Interviewer: How does an antibody grip a site where acidic, basic and hydrophobic side chains sit side by side, mostly on loops? That is the problem posed by photosystem reaction center subunit H from Bradyrhizobium.

The target sequence, possibly one domain of the protein, is: MPTVMVRATTILGEFEQVQAELIGKAVILSDGKAGTVETVWLDELHGLRISIRGHDGRWPISTIKLVQTR

The starting antibody Fv is: VH: EVQLQQSGPDLVKPGASVKISCKTSGYSFTDQYIHWVKQSHGKSLEWIGGILKYFNKISYNQKFKDKATMTVDKSSSTGYMELRSLTSEDSAVYYCTRLHYDPDGAISFDYWGQGTLVTVSS VL: DIQMTQTTSSLSASLGDRVTITCSASQGIGDDLNWYQQKPDGTVKLLIYYASRLQSGVPSRFSGSGSGTDYSLTISNLEPEDIATYYCQQTEDLPLTFGGGTKLEIK

Predicted starting complex, target first:
Amino acid sequence: MPTVMVRATTILGEFEQVQAELIGKAVILSDGKAGTVETVWLDELHGLRISIRGHDGRWPISTIKLVQTR
Amino acid sequence: EVQLQQSGPDLVKPGASVKISCKTSGYSFTDQYIHWVKQSHGKSLEWIGGILKYFNKISYNQKFKDKATMTVDKSSSTGYMELRSLTSEDSAVYYCTRLHYDPDGAISFDYWGQGTLVTVSS
Amino acid sequence: DIQMTQTTSSLSASLGDRVTITCSASQGIGDDLNWYQQKPDGTVKLLIYYASRLQSGVPSRFSGSGSGTDYSLTISNLEPEDIATYYCQQTEDLPLTFGGGTKLEIK
């Protein structure tokens, strides 16, 4: 049974992994915009959001779809 | 049906404090993200602060951090905002409202209280 | 802080008209833009969220559009109950900020 400290460390590791997996990926947003993920943010207002290369604003991670190339 | 019922209007003296209540009902079961908005006569709406979903804390507009104190009583589903050291600039209508997160993470104030007029006499 | 600007503070139109109210942000806000209606009695109601999504129970004559820094609310068939002041709001970053409002009057 993991302690709260082990669970907390796991959360940080998962966030680092999410950044590594998403940054540089092509995505389509729920509003139809497409682009390449530039950053992954964690903030108190929206939780996890991404920014898109060349575009202002940040989008909740729940609104993105990865573009399948194959 | 979600409803936010605010306490009635207050006429108060400069330097005094006032505490406004916002009782919520009809909410679906769990999350009370109560926020407060100021509207001075002839002016736009200003966000004062409220409860954000993440980090389980109350966030304040920096402009109001020394003016307003917000508390929540979960057992009665009531939020409170205390305004202190009142001046004529604090005379306004104060709204409570609910911050709603839709499934896609979009944020809005989807239900509003009726407003509470606070008048600071000279 | 993100400043929201509604350059038209007051607008008069006739019943049945198509009315467009504009709002601009001082920086891109990623469609994190809402529209509210405040009736003369002070009642406030959400109309549109996330730039273009219609809130439940809001008549379909209301629509929102725009992106980046420039957004619009359109009322396609003005009715008497639409006399109100309309505010935009950004939810991209804290502090949450509102436009100055556009008061709509019906002739």
């Amino acid at each position: 049974m993991p302690t709260v400290m082990v669970r907390a460390t796991t959360i940080l590791g998962e966030f680092e992994q999410v950044q590594a997996e998403l940054i540089g990926k092509a995505v389509i947003l729920s509003d139809g915009k497409a682009g390449t993920v530039e950053t992954v943010w964690l903030d108190e207002l929206h939780g996890l959001r991404i920014s898109i290369r060349g575009h202002d604003g940040r989008w909740p991670i729940s609104t993105i779809k990865l573009v399948q190339t194959r | 049906e979600v409803q936010l019922q605010q306490s009635g209007p207050d006429l108060v003296k400069p330097g005094a404090s006032v505490k406004i209540s916002c009782k919520t009902s009809g909410y679906s079961f769990t999350d009370q993200y109560i926020h407060w908005v100021k509207q001075s006569h002839g002016k736009s709406l200003e966000w004062i602060g409220g409860i954000l979903k993440y980090f389980n804390k109350i966030s304040y507009n920096q402009k109001f951090k020394d003016k307003a104190t917000m508390t929540v009583d979960k057992s009665s589903s009531t939020g409170y905002m205390e305004l202190r050291s009142l001046t004529s600039e604090d005379s306004a209508v104060y709204y409570c409202t609910r911050l709603h997160y839709d499934p896609d993470g979009a944020i809005s104030f989807d239900y509003w209280g009726q407003g509470t007029l606070v008048t600071v006499s000279s | 802080d993100i400043q929201m600007t509604q350059t038209t503070s007051s607008l008069s139109a006739s019943l049945g008209d198509r009315v467009t109210i504009t709002c601009s942000a001082s920086q891109g806000i990623g469609d994190d833009l809402n529209w509210y209606q405040q009736k003369p009695d002070g009642t406030v109601k959400l109309l549109i969220y996330y730039a273009s999504r219609l809130q439940s129970g809001v008549p379909s004559r209301f629509s929102g559009s725009g992106s980046g820094t420039d957004y619009s609310l359109t009322i396609s068939n003005l009715e008497p109950e639409d006399i109100a002041t309309y505010y935009c709001q950004q939810t991209e970053d804290l502090p949450l900020t509102f436009g100055g409002g556009t008061k709509l009057e019906i002739k």

Designer: Every structure and binding change here is a computed prediction, with nothing measured. Numbering runs sequentially along each chain, not by an antibody scheme, and I call the antibody's residues heavy or light.

At the start, heavy Leu52, Tyr54 and Phe55 in CDR-H2 lie against the target loop from Asp43 to Gly47, which CDR-H3 and CDR-L3 also reach. Light Asp32, Glu92 and Asp93 form salt bridges with target Arg49. Each step modifies the best design so far, the incumbent.

Interviewer: What does light p.Asp32Phe do in CDR-L1?

Designer: The modelled interaction gets stronger, and this becomes the incumbent. The salt bridge to target Arg49 goes, and the ring settles against target His46, Pro60 and Thr63. Covering that patch probably outweighs an exposed charge pair, although hydrogen bonds also shift elsewhere.

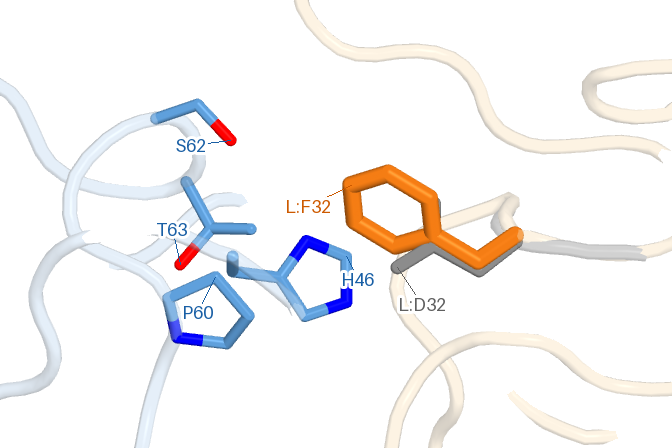
Light p.Asp32Phe is shown with the old side chain gray, the new one orange, and target His46, Pro60, Ser62 and Thr63 blue. Only one of the repeated predictions is pictured each time, with dashes for its possible hydrogen bonds; the text follows the consensus of the predictions, so the two can differ.

Interviewer: And light p.Phe32Glu at the same position?

Designer: It is predicted to bind worse, so phenylalanine stays. Glutamate only grazes target His46 and Pro60 and loses Thr63, suggesting that this spot suits a broad nonpolar face better than a carboxylate.

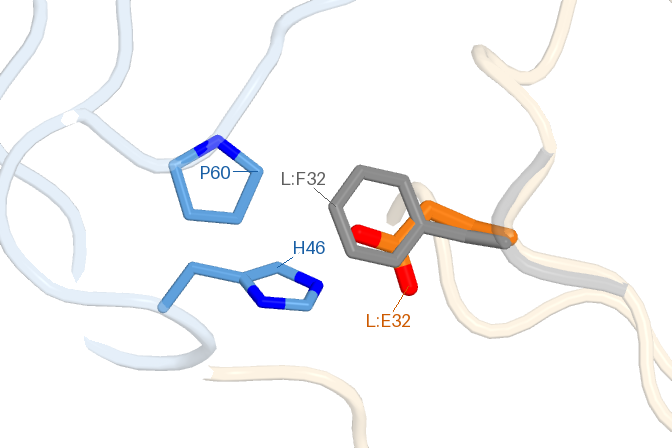
Light p.Phe32Glu appears beside target His46 and Pro60.

Interviewer: What about heavy p.Ser28Thr with light p.Gly30Ser/p.Asp93Asn?

Designer: The combination is predicted to boost binding, and all three carry forward. Light Ser30 now rests against target Thr63, while light Asn93 gives up the salt bridge to target Arg49 and only brushes it. Heavy position 28 has no stable contact before or after. No single substitution can take the credit.

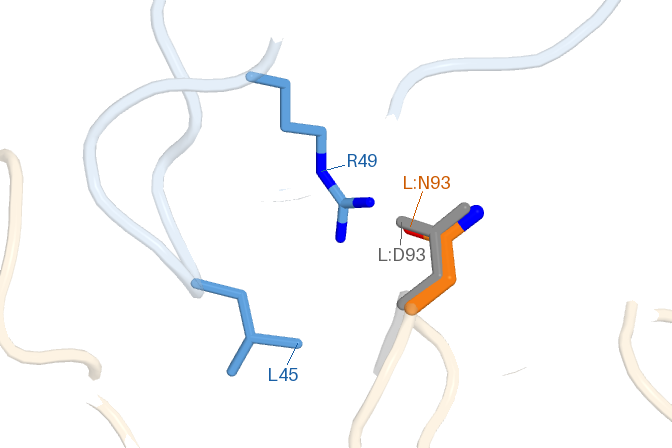
Light p.Asp93Asn is drawn with target Leu45 and Arg49.

Interviewer: How does light p.Asn93Thr fare in CDR-L3?

Designer: The modelled interaction gets weaker, and asparagine remains. Both side chains merely skim target Leu45 and Arg49, so the local contacts explain little. Light Ser30 and Phe32 both lose their packing against target Thr63, which may matter, though the heavy chain gains contacts.

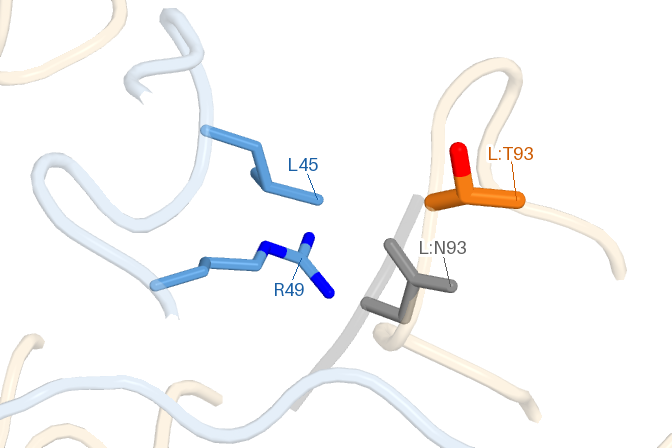
Light p.Asn93Thr is shown near target Leu45 and Arg49.

Interviewer: Further along that loop, what comes of light p.Leu96Tyr?

Designer: It is predicted to bind far worse and is dropped. Leucine sits against target Leu45, whereas the tyrosine variant cannot be placed reliably on the target. The larger ring may not fit, but that is a guess without a dependable structure.

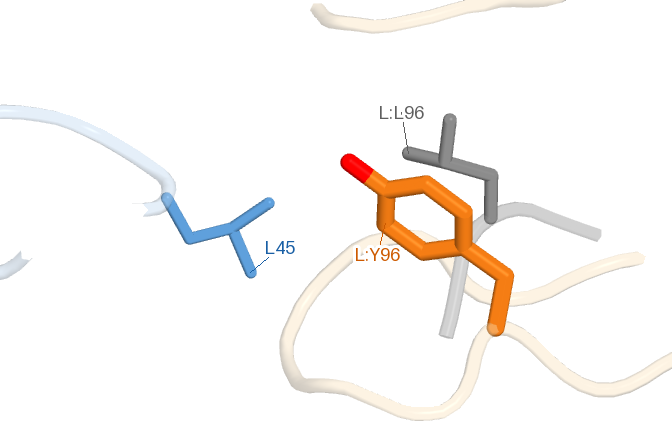
Light p.Leu96Tyr appears with target Leu45.

Interviewer: What happens with heavy p.Leu52Asn/p.Tyr54Arg plus light p.Phe32Gln?

Designer: Together they are predicted to diminish binding sharply, so the incumbent stands. Heavy Asn52 trades packing against target Glu44 for a hydrogen bond to its backbone. Heavy Arg54 hardly engages the target stretch from Glu44 to Gly47 that tyrosine covers, and light Gln32 keeps target His46 but loses Pro60 and Thr63. Removing both rings is a plausible cause, though this step cannot separate the effects.

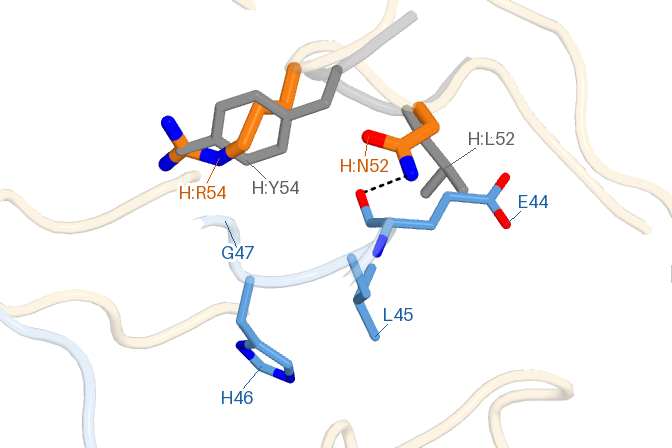
Heavy p.Leu52Asn/p.Tyr54Arg is shown with target Glu44, Leu45, His46 and Gly47.

Interviewer: Back in CDR-L3, what about light p.Glu92Phe?

Designer: This is predicted to bind better and becomes the incumbent. The salt bridge to target Arg49 and a backbone hydrogen bond to target His46 go, but the backbone bond to Arg49 persists, and the ring lies against target Trp59 and Pro60. Light Asn93 gains a hydrogen bond to target Arg49, while light Ser30 eases off target Thr63. I infer that burying nonpolar surface more than repays the lost charge pair.

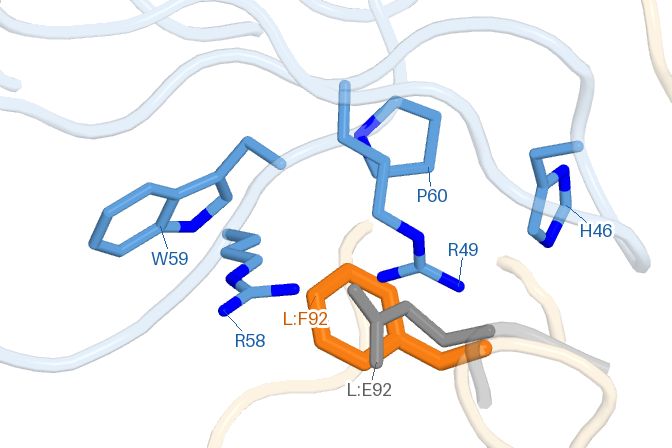
Light p.Glu92Phe is drawn among target His46, Arg49, Arg58, Trp59 and Pro60.

Interviewer: And light p.Phe92Asp?

Designer: The modelled interaction gets much weaker, so phenylalanine is kept. Aspartate holds the backbone hydrogen bond and forms salt bridges with target Arg49 and Arg58, but leaves Trp59 and Pro60. Charged groups must shed water to pair, which may be why those bridges fail to compensate.

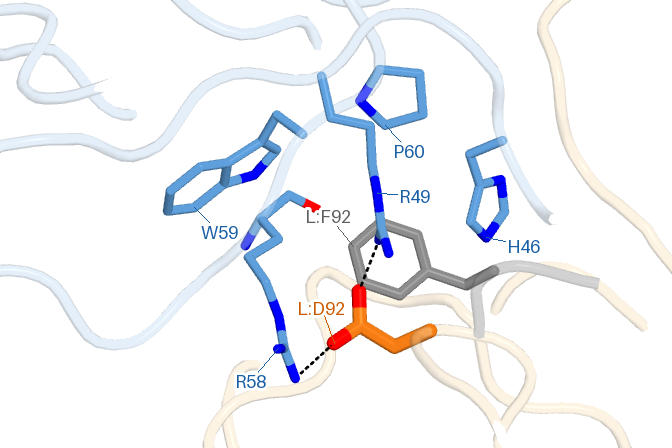
Light p.Phe92Asp appears with target His46, Arg49, Arg58, Trp59 and Pro60.

Interviewer: How does light p.Phe92Tyr compare?

Designer: It is predicted to be harmful and is not adopted. Tyrosine keeps target Pro60 and adds hydrogen bonds to target His46 and the Arg58 backbone, yet no longer packs against Trp59. Accommodating the hydroxyl may draw the ring away from the tryptophan.

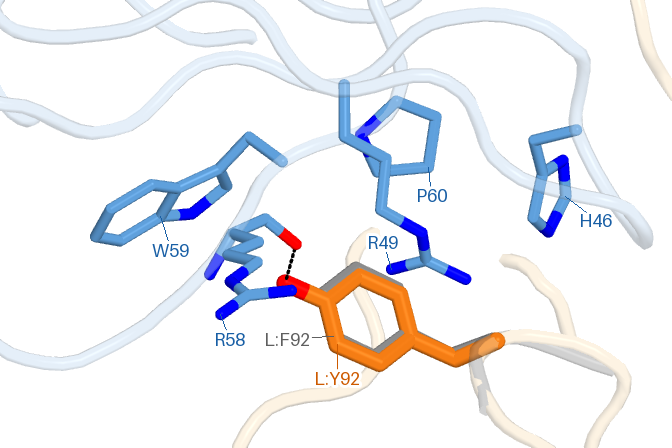
Light p.Phe92Tyr is shown alongside target His46, Arg49, Arg58, Trp59 and Pro60.

Interviewer: What follows from heavy p.Tyr101Pro with light p.Asn93Gln/p.Leu94Val?

Designer: That set is predicted to bind worse, leaving the incumbent in place. In CDR-H3, proline loses the tyrosine's hydrogen bond to the backbone of target Leu45. Light Gln93 loses the hydrogen bond to target Arg49, and the shorter light Val94 keeps target Leu45 but not Glu44. Any of these losses could contribute.

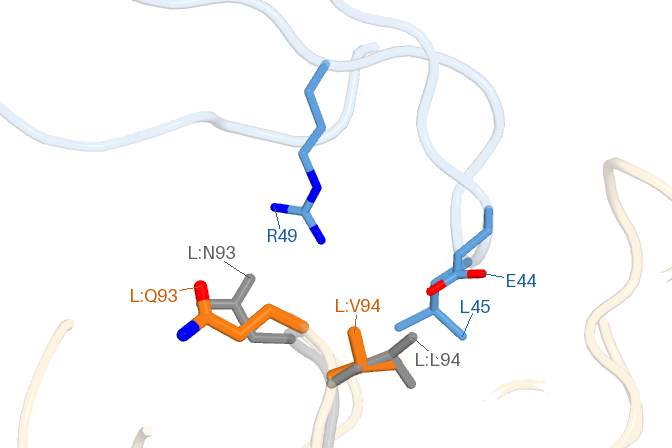
Light p.Asn93Gln/p.Leu94Val is drawn with target Glu44, Leu45 and Arg49.

Interviewer: What does heavy p.Tyr54Arg do alone?

Designer: It is predicted to diminish binding greatly, so tyrosine stays. Arginine still lies against target Glu44 and Gly47 but gives up Leu45 and His46. A positive charge might seem apt beside acidic residues, yet it forms no salt bridge, and the flat ring seems to match this loop better.

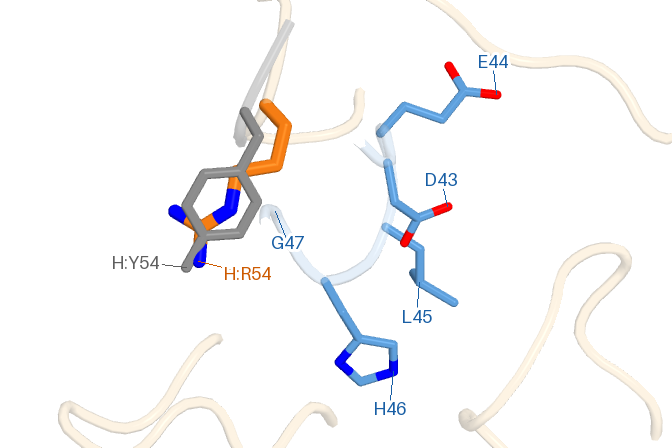
Heavy p.Tyr54Arg appears beside the target loop from Asp43 to Gly47.

Interviewer: And nearby, heavy p.Leu52Trp?

Designer: The modelled interaction gets weaker, and leucine is retained. Tryptophan keeps the packing against target Glu44 and adds Leu45, so the contacts do not explain the decline.

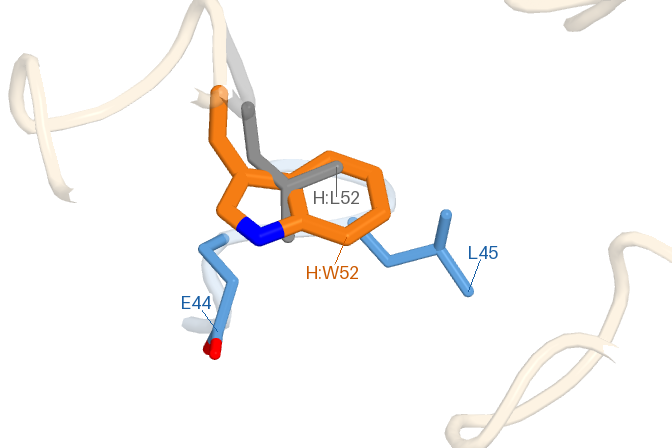
Heavy p.Leu52Trp is shown with target Glu44 and Leu45.

Interviewer: What is the result of light p.Phe92Ser?

Designer: It is predicted to be very harmful and is set aside. Serine preserves the backbone hydrogen bond to target Arg49 but not the packing against Trp59 and Pro60. Light Phe32 also loses target Thr63, and light Asn93 its bond to target Arg49, so the ring may help position its neighbours.

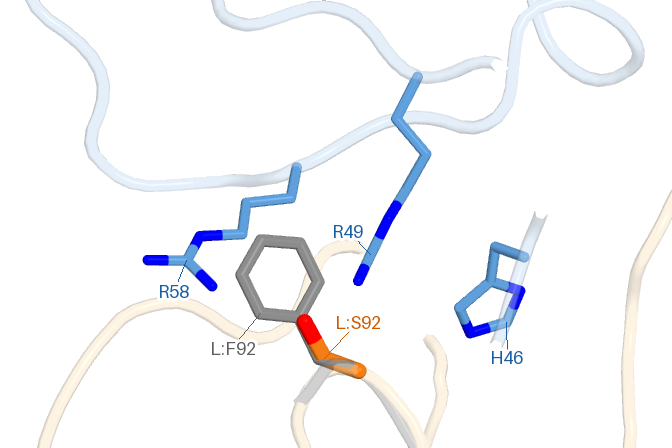
Light p.Phe92Ser is drawn near target His46, Arg49 and Arg58.

Interviewer: Next door, how about light p.Thr91Gln?

Designer: The variant is predicted to bind worse, so threonine remains. Either residue bonds to target His46 through its own backbone, and the unchanged contacts offer no reason for the difference.

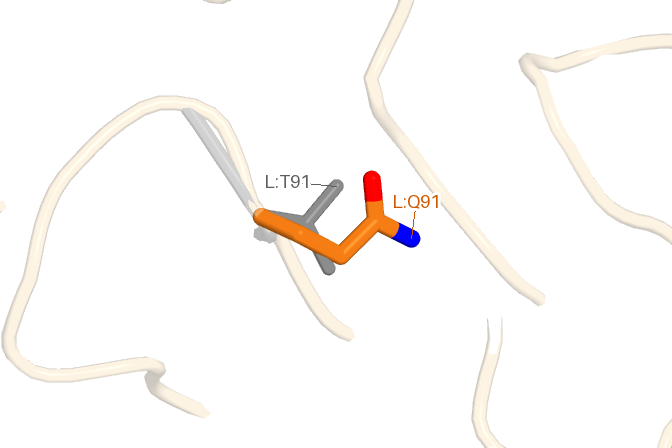
Light p.Thr91Gln is shown with no target residue close enough to draw.

Interviewer: What does heavy p.Tyr54Lys bring?

Designer: The modelled interaction gets far weaker, and the incumbent holds. Lysine makes no lasting contact where tyrosine spans target Glu44 to Gly47. As with arginine, a flexible cation appears to be a poor replacement for the ring.

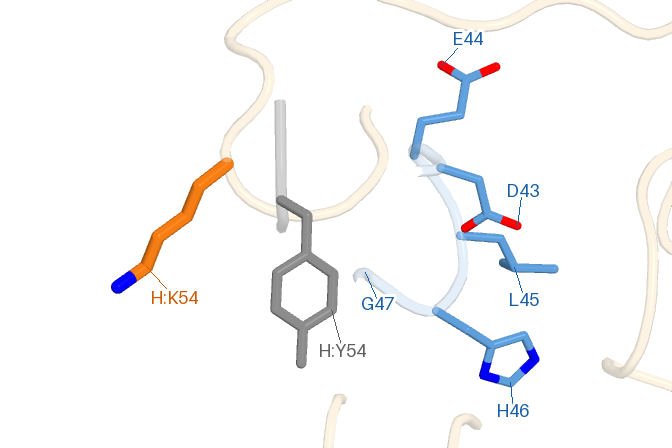
Heavy p.Tyr54Lys appears with target Asp43 through Gly47.

Interviewer: And heavy p.Tyr54Ile/p.Ser59Gly/p.Ile107Leu?

Designer: This step is predicted to diminish binding, and none of it is kept. Heavy Ile54 covers much of the tyrosine's footprint but misses target Leu45, and heavy Tyr101 loses its bond to that residue's backbone. Heavy Gly59 drops a faint touch on target Glu44, while heavy Leu107 meets target Leu45 and His46 as isoleucine does. A looser hold on target Leu45 may be responsible, but the blame cannot be apportioned.

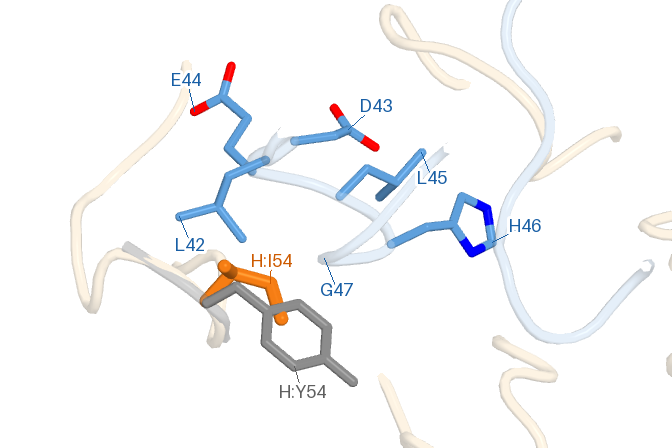
Heavy p.Tyr54Ile is drawn beside target Leu42 through Gly47.

Interviewer: What about heavy p.Gln32Phe with light p.Ser30Gly/p.Phe92Glu?

Designer: That design is predicted to bind much worse and is discarded. Heavy position 32, in CDR-H1, has no stable contact either way, and light position 30 stays marginal. Light Glu92 regains the salt bridge to target Arg49 and keeps Pro60, but loses Trp59. That fits the other results at this position, although the substitution is not isolated here.

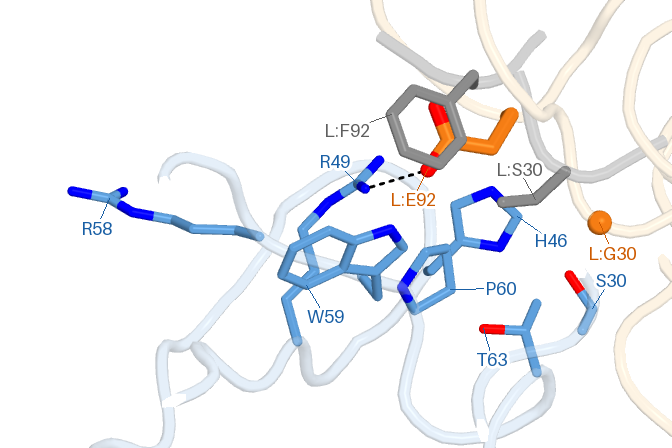
Light p.Ser30Gly/p.Phe92Glu is shown with target Ser30, His46, Arg49, Arg58, Trp59, Pro60 and Thr63.

Interviewer: How does light p.Leu94Ile fare?

Designer: It is predicted to be harmless but no real gain, so the incumbent keeps leucine. Both isomers rest against target Glu44 and Leu45, suggesting that this position tolerates a change in branching.

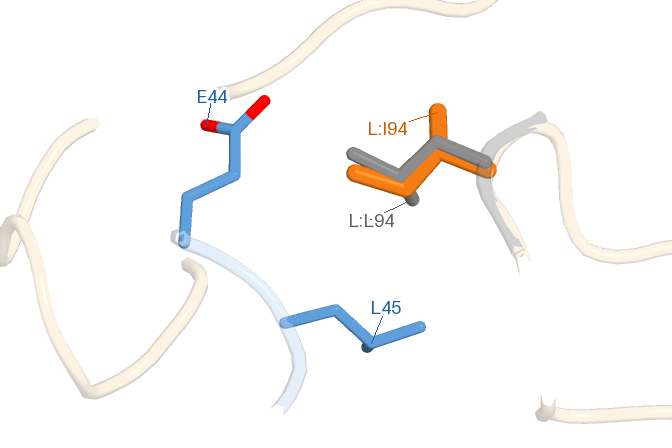
Light p.Leu94Ile appears next to target Glu44 and Leu45.

Interviewer: Which design comes out best overall?

Designer: The one carrying heavy p.Ser28Thr and light p.Gly30Ser/p.Asp32Phe/p.Glu92Phe/p.Asp93Asn. It is predicted to bind far better than the start, with moderate confidence in the modelled interface.

Its sequence is: VH: EVQLQQSGPDLVKPGASVKISCKTSGYTFTDQYIHWVKQSHGKSLEWIGGILKYFNKISYNQKFKDKATMTVDKSSSTGYMELRSLTSEDSAVYYCTRLHYDPDGAISFDYWGQGTLVTVSS VL: DIQMTQTTSSLSASLGDRVTITCSASQGISDFLNWYQQKPDGTVKLLIYYASRLQSGVPSRFSGSGSGTDYSLTISNLEPEDIATYYCQQTFNLPLTFGGGTKLEIK

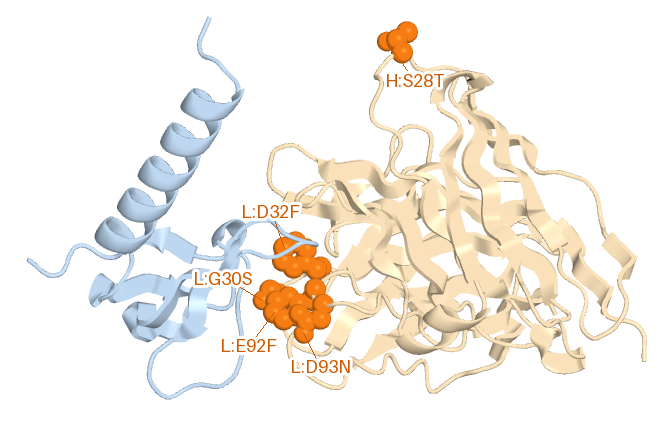
The whole final complex is shown with the target pale blue, the binder pale orange, and side chains that differ from the start as orange spheres.

Interviewer: So what does this target want from a binder?

Designer: The predictions favor phenylalanine at light 32, against target His46, Pro60 and Thr63, and at light 92, against target Trp59 and Pro60, where even tyrosine falls short. They also favor tyrosine at heavy 54, spread across target Glu44 to Gly47.

Around target Leu45, the preferred model keeps aliphatic side chains: leucine or isoleucine at light 94, with light Leu96 and heavy Ile107. Its polar support comes from hydrogen bonds by heavy Tyr101, light Asn93 and the backbone of light 91 and 92. Heavy Phe55 adds packing and heavy Lys57 pairs with target Glu44, though no step tests either.

The predictions argue against acids at light 32 and 92, serine at light 92, cations at heavy 54, and the bulkier replacements tried at heavy 52, light 91 and, with an uncertain structure, light 96. Where the three key rings sit, they favor aromatic coverage over matching the target's nearby charges.